# Designing a nanobody against a glycerol dehydratase reactivation factor

A strand tyrosine, offering both an aromatic face and a hydrogen-bonding hydroxyl, marks this site on the small subunit of a glycerol dehydratase reactivation factor from Actinomycetota.

Target sequence: MRNVPAQVPTIKLHANSKITDDQLTQVLLGVEEESVPIEVVREDELNPLELAHNAAIASSLGIGIGISLDYVVVTTEKLPTERPYMATWLGDSWINDRHVGENAARLVKRTPLLRLALERSA

Starting nanobody (VHH): QLQLVESGGGLVQAGGSMRLSCAASGFSSDVLLGWHRQAPGKQRELVAKIRDGRIGYDDSVKGRFTISRDNTKNTVYLQMNSLKVEDTAVYYCAALERVGIPAGFYWGQGTQVTVSS

Here is the predicted structure of the unmutated complex.
Amino acid sequence: MRNVPAQVPTIKLHANSKITDDQLTQVLLGVEEESVPIEVVREDELNPLELAHNAAIASSLGIGIGISLDYVVVTTEKLPTERPYMATWLGDSWINDRHVGENAARLVKRTPLLRLALERSA
Amino acid sequence: QLQLVESGGGLVQAGGSMRLSCAASGFSSDVLLGWHRQAPGKQRELVAKIRDGRIGYDDSVKGRFTISRDNTKNTVYLQMNSLKVEDTAVYYCAALERVGIPAGFYWGQGTQVTVSS
């Protein structure tokens, strides 16, 4: 067991090495605006589903974000890799990216995801 | 049953044009459809994406490729003009079934595009 200073529990974001820091900005801000700590890890893995799953398993909060191929995936440690909680285009709009981060944090806080989707009738 | 069926690939000379189609059977109208490609020995990369009229392109194809969607058929097209040898790759249609819980992420089988000089 590694002797390190006590660390706060965080959401983990695992990004493929080809994803730039600029591409992450709004997702990170969305998580931070919800007052949930987040840590970024870079991996060579290209599959965004695997990245998200690995992140969720590594997170003491059980919530992971995976980013590659301009997709962003949010999942929990309890979900199978191929069926994530949420997945969408990265960089579609800054607002969409921000909402992805907000929703990842809301999973931790157990607050409703995307109120517009919950209010939409069939 | 969910299906992605690509068509339209083949052999074409540099400077030529080609149109790819992807029929996304069984997906909702909110599905996110896009094109990716994988050249030999390289990682798969995004080529073009489309959502609700918002369109994005990789810089290497901007101005030469055009993505479009027929929402009545859930079919996405990739019109490729001014083709270059470096565009040679297997082209994959990808579908991301609406953002929500749970979401689904699907790939087609791919269609080969070969650009000869």

Residues are numbered sequentially along each chain, not by an antibody scheme. All structures and binding outcomes here are computer predictions, not measurements.

At the start, the binder's CDR3 lies against target Leu49, Tyr71 and the strand from Tyr85 to Thr88. CDR1 and CDR2 meet target Trp89, CDR2 forms salt bridges with target Asp92, and the framework covers target Leu69 through Tyr71. Every mutation is made in the binder, and each variant is built from and compared with the incumbent, the best design so far.

## Ile101→Asn

What happens when CDR3's Ile101 becomes asparagine? The mutation is computed to be unfavorable and is dropped. Isoleucine rests against target Tyr85 and Leu113, which a polar amide may suit less well, but the variant's placement is too uncertain to confirm this.

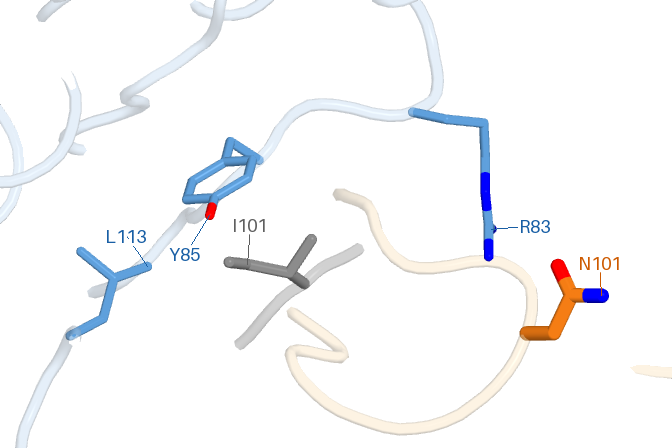
Ile101→Asn is laid onto the earlier design's pose, with the old side chain gray, the new one orange, and target Arg83, Tyr85 and Leu113 blue. In every panel, a dashed line is a polar contact in that particular model; some don't hold up in repeat predictions, and the text doesn't count them.

## Arg54→Trp

How does tryptophan fare in place of CDR2's Arg54? It brings a predicted gain and joins the incumbent. The salt bridge to target Asp92 disappears, but the indole still lies against that residue and also reaches target Leu118. Covering this nonpolar surface seems to be worth more than the charge pair.

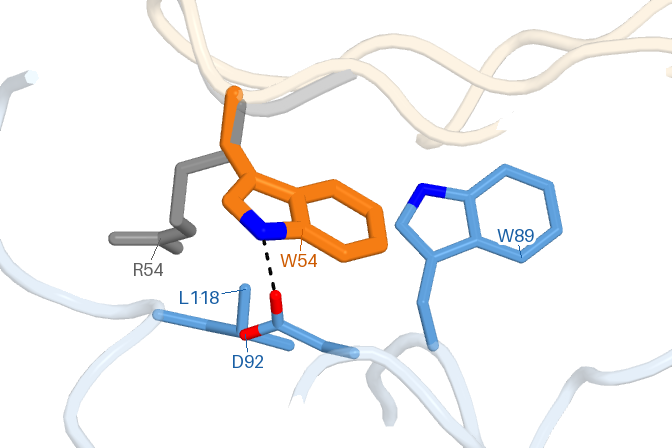
Arg54→Trp appears with target Trp89, Asp92 and Leu118, the old binder laid onto the new pose.

## Ile101→Gly

What if glycine replaces Ile101? Predicted binding is about the same, so isoleucine stays. In the incumbent it now only grazes target Arg83, as glycine does, which suggests there is little packing to lose.

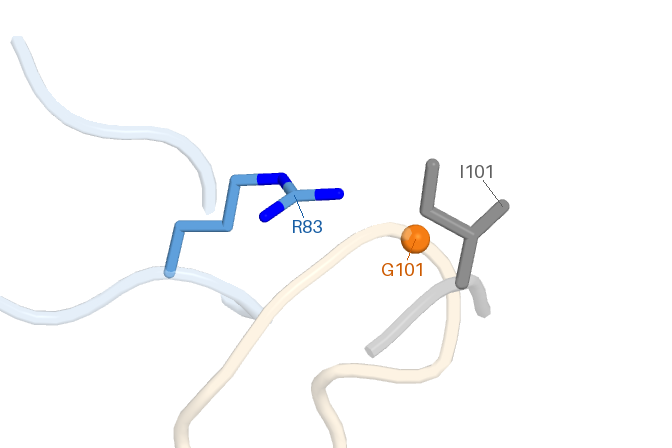
Ile101→Gly is shown beside target Arg83.

## Gly100→Ser

Does serine at the neighboring Gly100 make a difference? The computed effect is neutral, and glycine is retained. Its backbone hydrogen bond to target Arg83 gives way to a faint contact, so that particular bond appears dispensable.

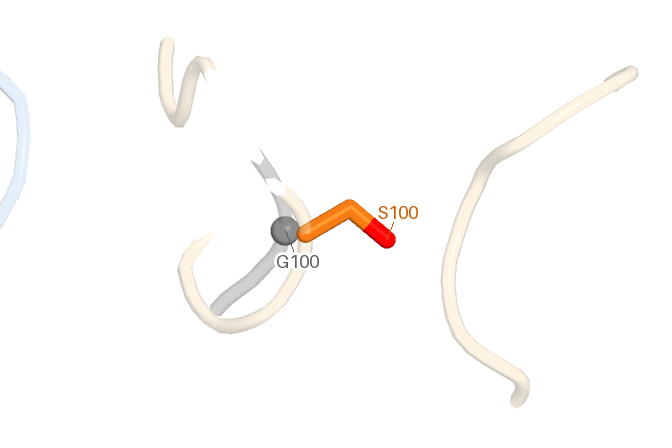
Gly100→Ser is shown with no target residue near enough to draw.

## Phe105→Asn

Farther along CDR3, what comes of turning Phe105 into asparagine? A large predicted loss follows, and the incumbent stands. The phenyl ring nestles among target Asn47, Pro48, Leu69 and Tyr71. A small polar group probably cannot fill that space, although the variant cannot be placed reliably.

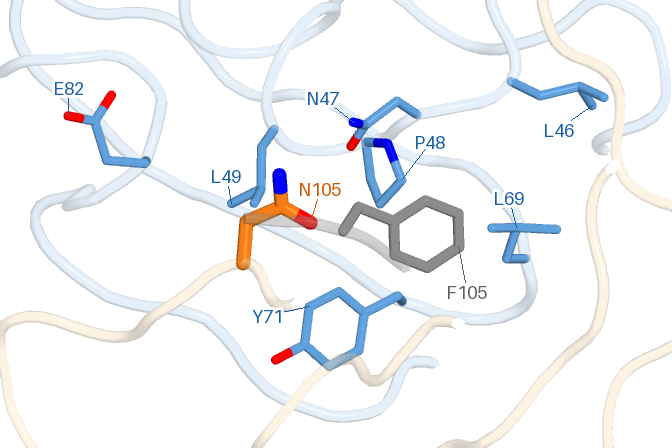
Phe105→Asn is shown amid target residues including Asn47, Pro48, Leu49, Leu69 and Tyr71.

## Gly104→Met

How does CDR3 respond to methionine in place of Gly104? The mutation is predicted to diminish binding and is set aside. Glycine skims target Leu49 and Glu82, whereas methionine only skims Leu49. The binder shifts, and its Lys49 loses a hydrogen bond to the backbone of target Leu90. The added bulk may displace the loop without finding anything to grip.

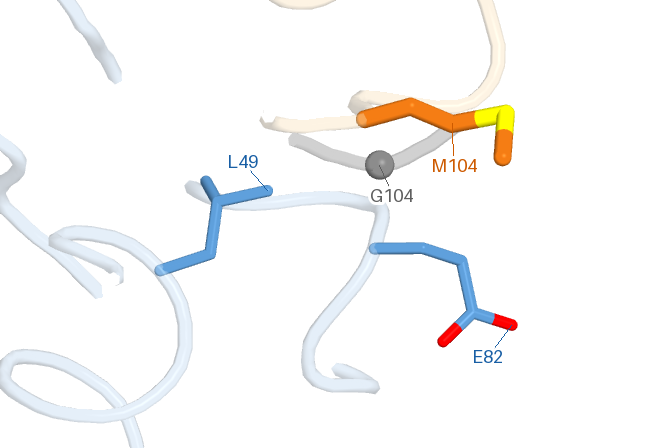
Gly104→Met is shown near target Leu49 and Glu82.

## Leu96→Tyr

What does tyrosine do in place of CDR3's Leu96? It is computed to be unfavorable, so leucine remains. Leucine fits against target Leu49, Tyr71 and Ala87, and tyrosine gives up Leu49. As the binder moves, its Leu32 leaves target Tyr71 and its Ala103 leaves target Glu82. The rigid ring is plausibly too large here.

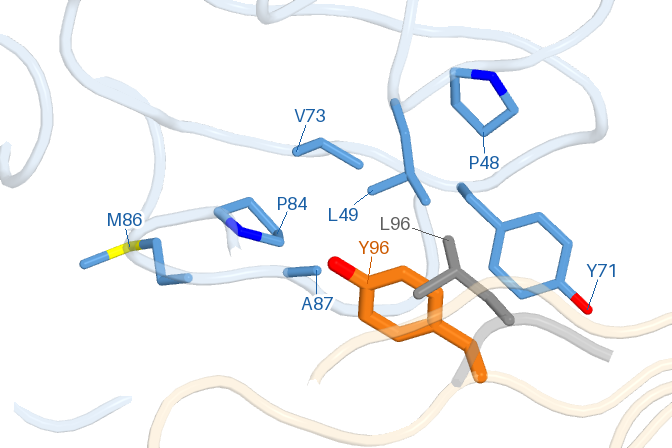
Leu96→Tyr is shown among target residues including Leu49, Tyr71 and Ala87.

## Arg98→Tyr/Ile101→Pro

What if CDR3's Arg98 becomes tyrosine while Ile101 becomes proline? The pair is predicted to boost binding, and both are carried forward. Arginine touches target Ala87 and hydrogen-bonds to its backbone, whereas tyrosine spreads across target Pro84, Met86 and Ala87, a nonpolar stretch suited to a ring. Proline, like isoleucine, merely brushes target Arg83. This variant alone cannot apportion the credit.

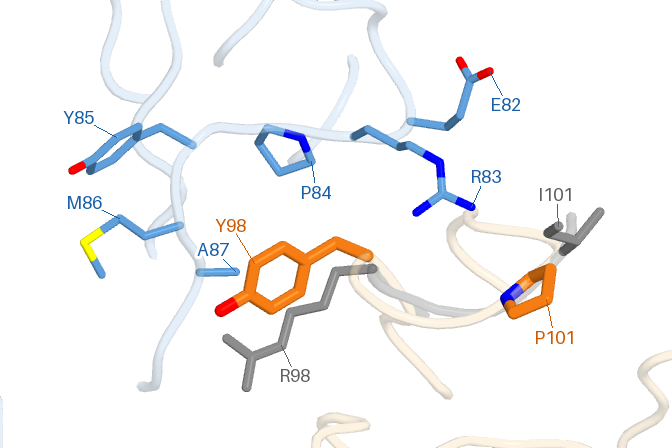
Arg98→Tyr/Ile101→Pro is shown along target Glu82 through Ala87.

## Phe105→Gln

How does glutamine compare with Phe105? It is computed to be strongly unfavorable and is discarded. Of the ring's contacts with target Asn47, Pro48 and Tyr71, only Asn47 survives, and binder Val99 and Ala103 both let go of target Arg83. A longer amide is apparently no substitute for a hydrophobic ring either.

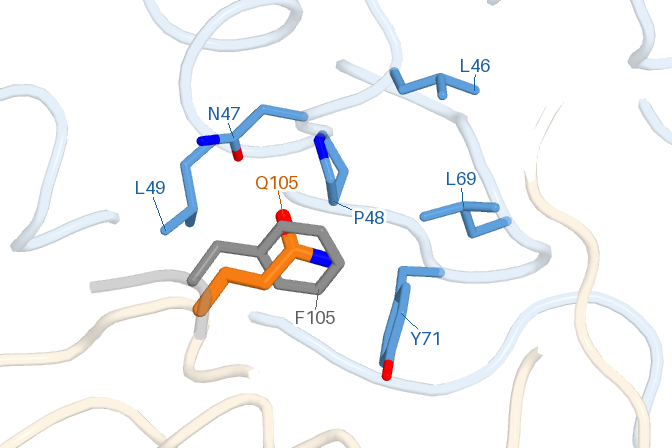
Phe105→Gln is shown with target residues including Asn47, Pro48 and Tyr71.

## Gly104→Ser

What about a small side chain, serine, at Gly104? The predicted loss is large, so glycine stays. Both residues lightly touch target Leu49 and Glu82, which explains little. Elsewhere, binder Trp54 parts from target Asp92, and binder Val99 and Ala103 from target Arg83. Since methionine also fares poorly, the loop may need a backbone shape that glycine adopts most easily.

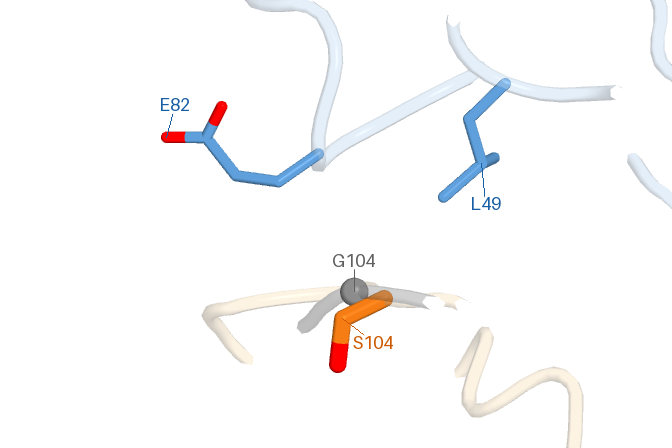
Gly104→Ser is shown beside target Leu49 and Glu82.

## Lys49→Asn/Pro101→Asp

What results from asparagine at CDR2's Lys49 together with aspartate at Pro101? The combination is predicted to diminish binding, and neither is kept. Aspartate turns a glancing contact with target Arg83 into a salt bridge. Asparagine still meets target Trp89 but lacks lysine's salt bridge to target Asp92 and hydrogen bond to the Leu90 backbone. The new charge pair may not repay those losses, though the two effects cannot be separated.

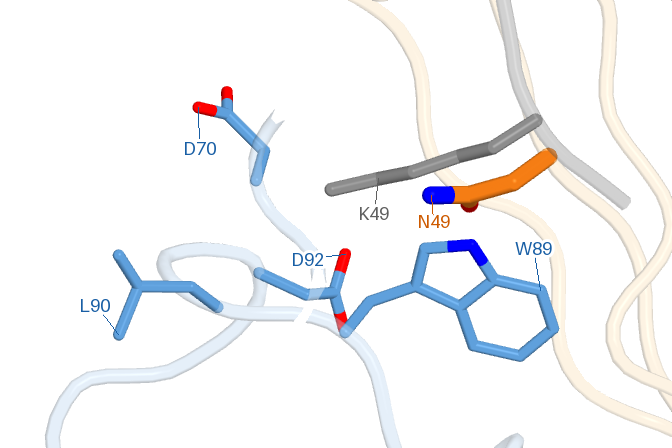
Lys49→Asn is shown with target Asp70, Trp89, Leu90 and Asp92.

## Tyr98→Arg

What happens if Tyr98 reverts to arginine while Pro101 remains? There is a predicted loss, and tyrosine is retained. Arginine touches target Met86 and Ala87 and hydrogen-bonds to the Tyr85 backbone, but misses Pro84. Binder Val99 also loses its backbone bond to target Arg83. This isolates a benefit from tyrosine, probably its broader coverage.

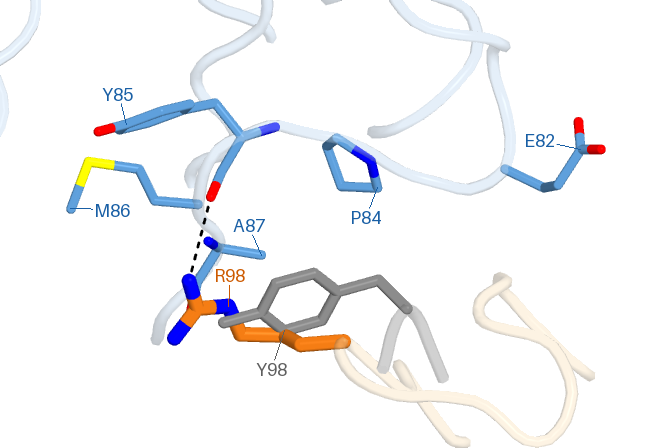
Tyr98→Arg is shown against target Glu82, Pro84, Tyr85, Met86 and Ala87.

## Leu32→Met

How does methionine do at CDR1's Leu32? It is computed to be favorable and enters the incumbent. Both residues contact target Tyr71, Ala87, Thr88 and Trp89, and binder Leu96 even loses touch with target Ala87, so the contacts do not explain the result. The flexible, unbranched chain may simply settle in more comfortably.

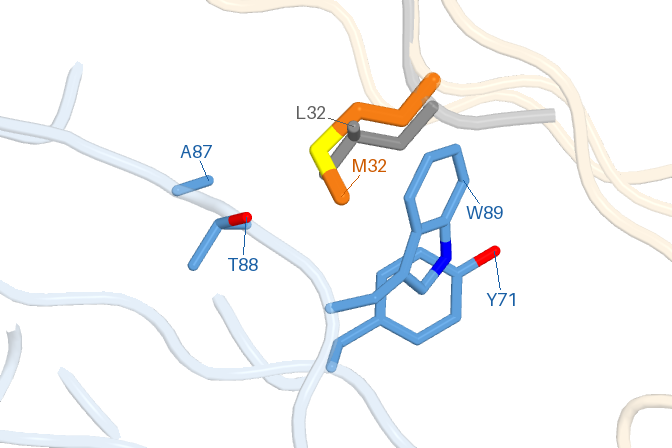
Leu32→Met is shown with target Tyr71, Ala87, Thr88 and Trp89.

## Arg51→Trp/Tyr98→Asp

What follows when CDR2's Arg51 becomes tryptophan and Tyr98 becomes aspartate? Predicted binding falls sharply, and both are rejected. Each original residue hydrogen-bonds to the backbone of target Ala87, and neither replacement does. Tryptophan keeps target Trp89 and adds Leu118, while aspartate abandons target Pro84, Met86 and Ala87 for Leu116. The binder shifts, gaining contacts through its Gln43 and Leu96 but pulling its Met32 off target Tyr71, Ala87 and Thr88. Either mutation, or both, could be responsible.

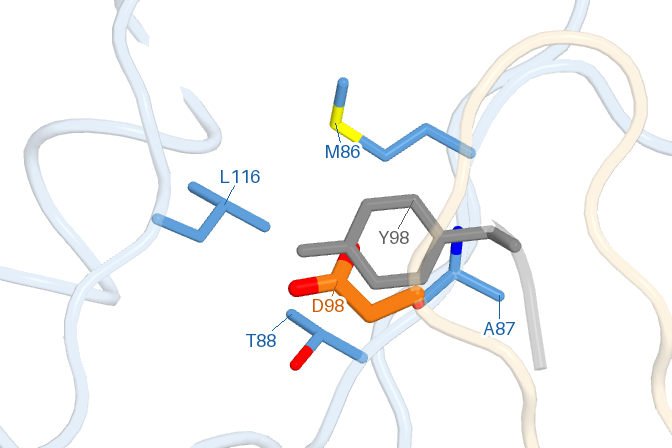
Tyr98→Asp appears with target Met86, Ala87, Thr88 and Leu116, the old binder laid onto the new pose.

## Met32→Val

What is the effect of valine at Met32? It brings a large predicted loss, leaving methionine in place. A short, branched side chain probably cannot span target Tyr71, Ala87, Thr88 and Trp89 as methionine does, but the variant has no dependable modelled position to show this.

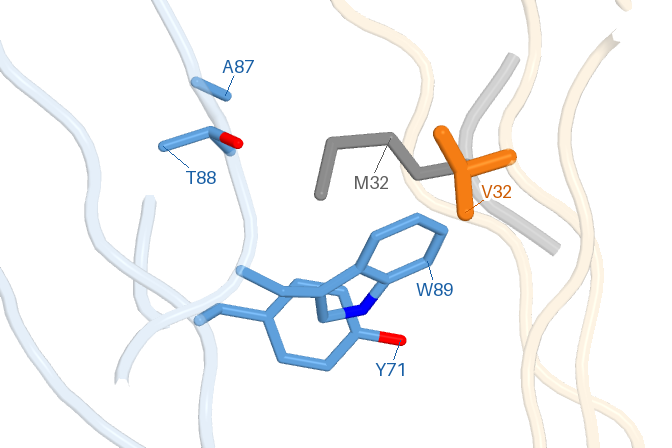
Met32→Val is laid onto the earlier design's pose beside target Tyr71, Ala87, Thr88 and Trp89.

## Val99→Leu/Phe105→Leu

How does CDR3 fare with leucine at both Val99 and Phe105? The pair is computed to be highly unfavorable and is dropped. Position 99 loses its backbone bond to target Arg83, and position 105 keeps target Pro48, Leu49 and Tyr71 but not Asn47 or Leu69. Binder Trp54 picks up target Ser121, while binder Arg51 loses its bond to target Ala87. The outcome fits a need for the ring, though Leu99 may share the blame.

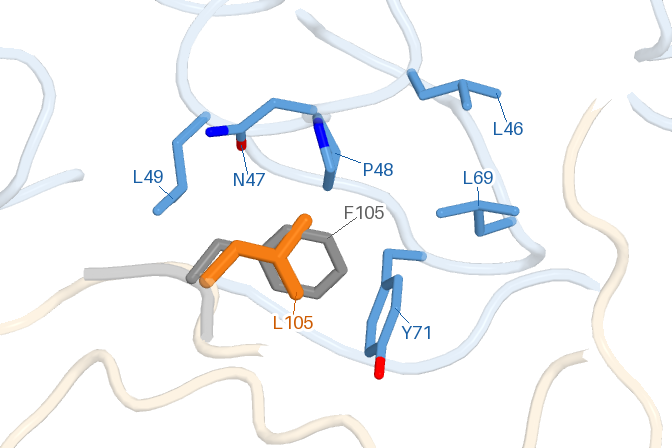
Phe105→Leu is shown among target residues including Asn47, Pro48, Leu49, Leu69 and Tyr71.

## Trp54→Arg

What if Trp54 returns to arginine? The reversal is predicted to diminish binding greatly, so tryptophan stays. The indole lies against target Trp89, Asp92, Leu118 and Glu119, whereas arginine offers only a salt bridge to Asp92. The binder moves and forms some new contacts, including a bridge from its Arg51 to target Asp92, but its Met32 and Arg51 release target Ala87. Broad packing again seems to outweigh charge pairing here.

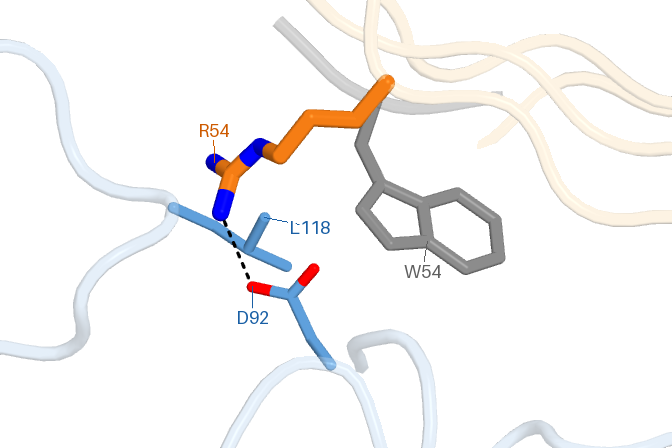
Trp54→Arg appears with target Asp92 and Leu118, the old binder laid onto the new pose.

## Pro101→Gly

How does glycine compare with Pro101? It yields a predicted gain and is adopted. Where proline only grazes target Arg83, glycine forms a backbone hydrogen bond to it, although binder His36 loses its hold on target Tyr71. Flexibility may let the loop approach more closely. Glycine's earlier tie with isoleucine suggests the benefit depends on the surrounding residues or on removing proline.

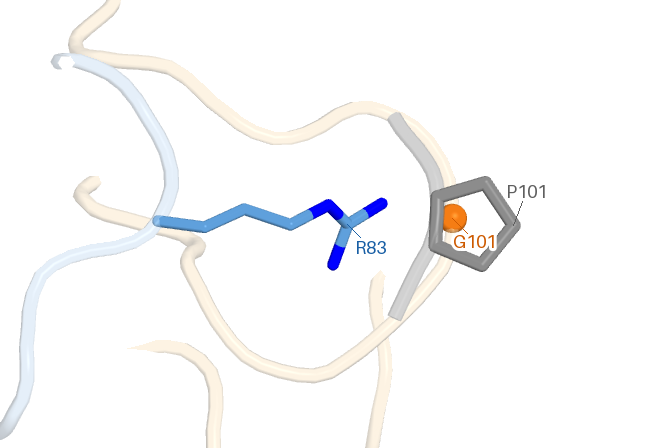
Pro101→Gly is shown next to target Arg83.

## Met32→Phe

What does phenylalanine bring in place of Met32? The mutation is computed to be unfavorable, and methionine remains. The ring keeps target Ala87, Thr88 and Trp89 but misses Tyr71. Binder Trp54 gains contact with target Trp89, while binder Arg51 loses its bond to the backbone of target Ala87. A stiff ring seems to fit less well than a pliable chain.

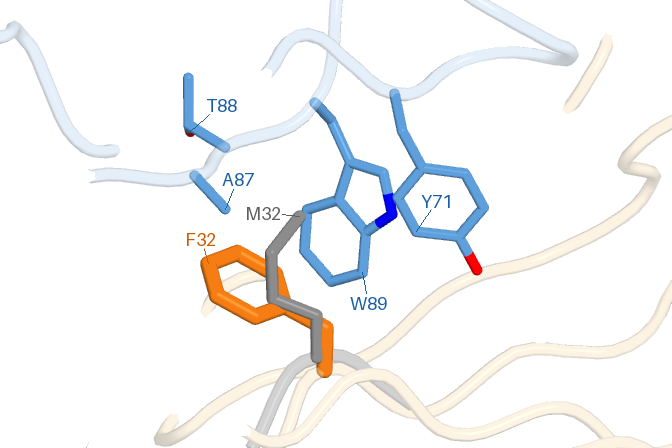
Met32→Phe is shown with target Tyr71, Ala87, Thr88 and Trp89.

## What this target wants

The best design overall carries Leu32→Met/Arg54→Trp/Arg98→Tyr/Ile101→Gly and shows a large predicted gain over the start, with a confidently modelled interface.

Final nanobody: QLQLVESGGGLVQAGGSMRLSCAASGFSSDVMLGWHRQAPGKQRELVAKIRDGWIGYDDSVKGRFTISRDNTKNTVYLQMNSLKVEDTAVYYCAALEYVGGPAGFYWGQGTQVTVSS

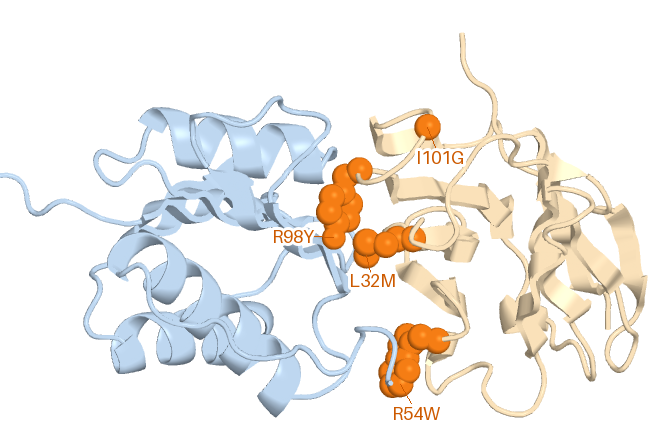
The whole final complex shows the target in pale blue and the binder in pale orange, with side chains that differ from the start as orange spheres.

The predictions favor aromatic side chains on three patches: binder Phe105 among target Pro48, Leu49, Leu69 and Tyr71; binder Tyr98 across target Pro84, Met86 and Ala87; and binder Trp54 against target Leu118. Around target Tyr71 and Ala87, they prefer the binder's nonaromatic, hydrophobic Met32 and Leu96.

Polar contacts complete the modelled interface. Binder Lys49 pairs with target Asp92, binder Arg51 and Tyr98 bond to the backbone of target Ala87, and the CDR3 backbone engages target Arg83. Glycine is favored over proline at binder position 101, and over both alternatives tried at 104.

In the binder, the predictions argue against amides at 105, a side chain at 104, rings at 32 or 96, valine at 32, and trading the packing of Trp54 for a salt bridge.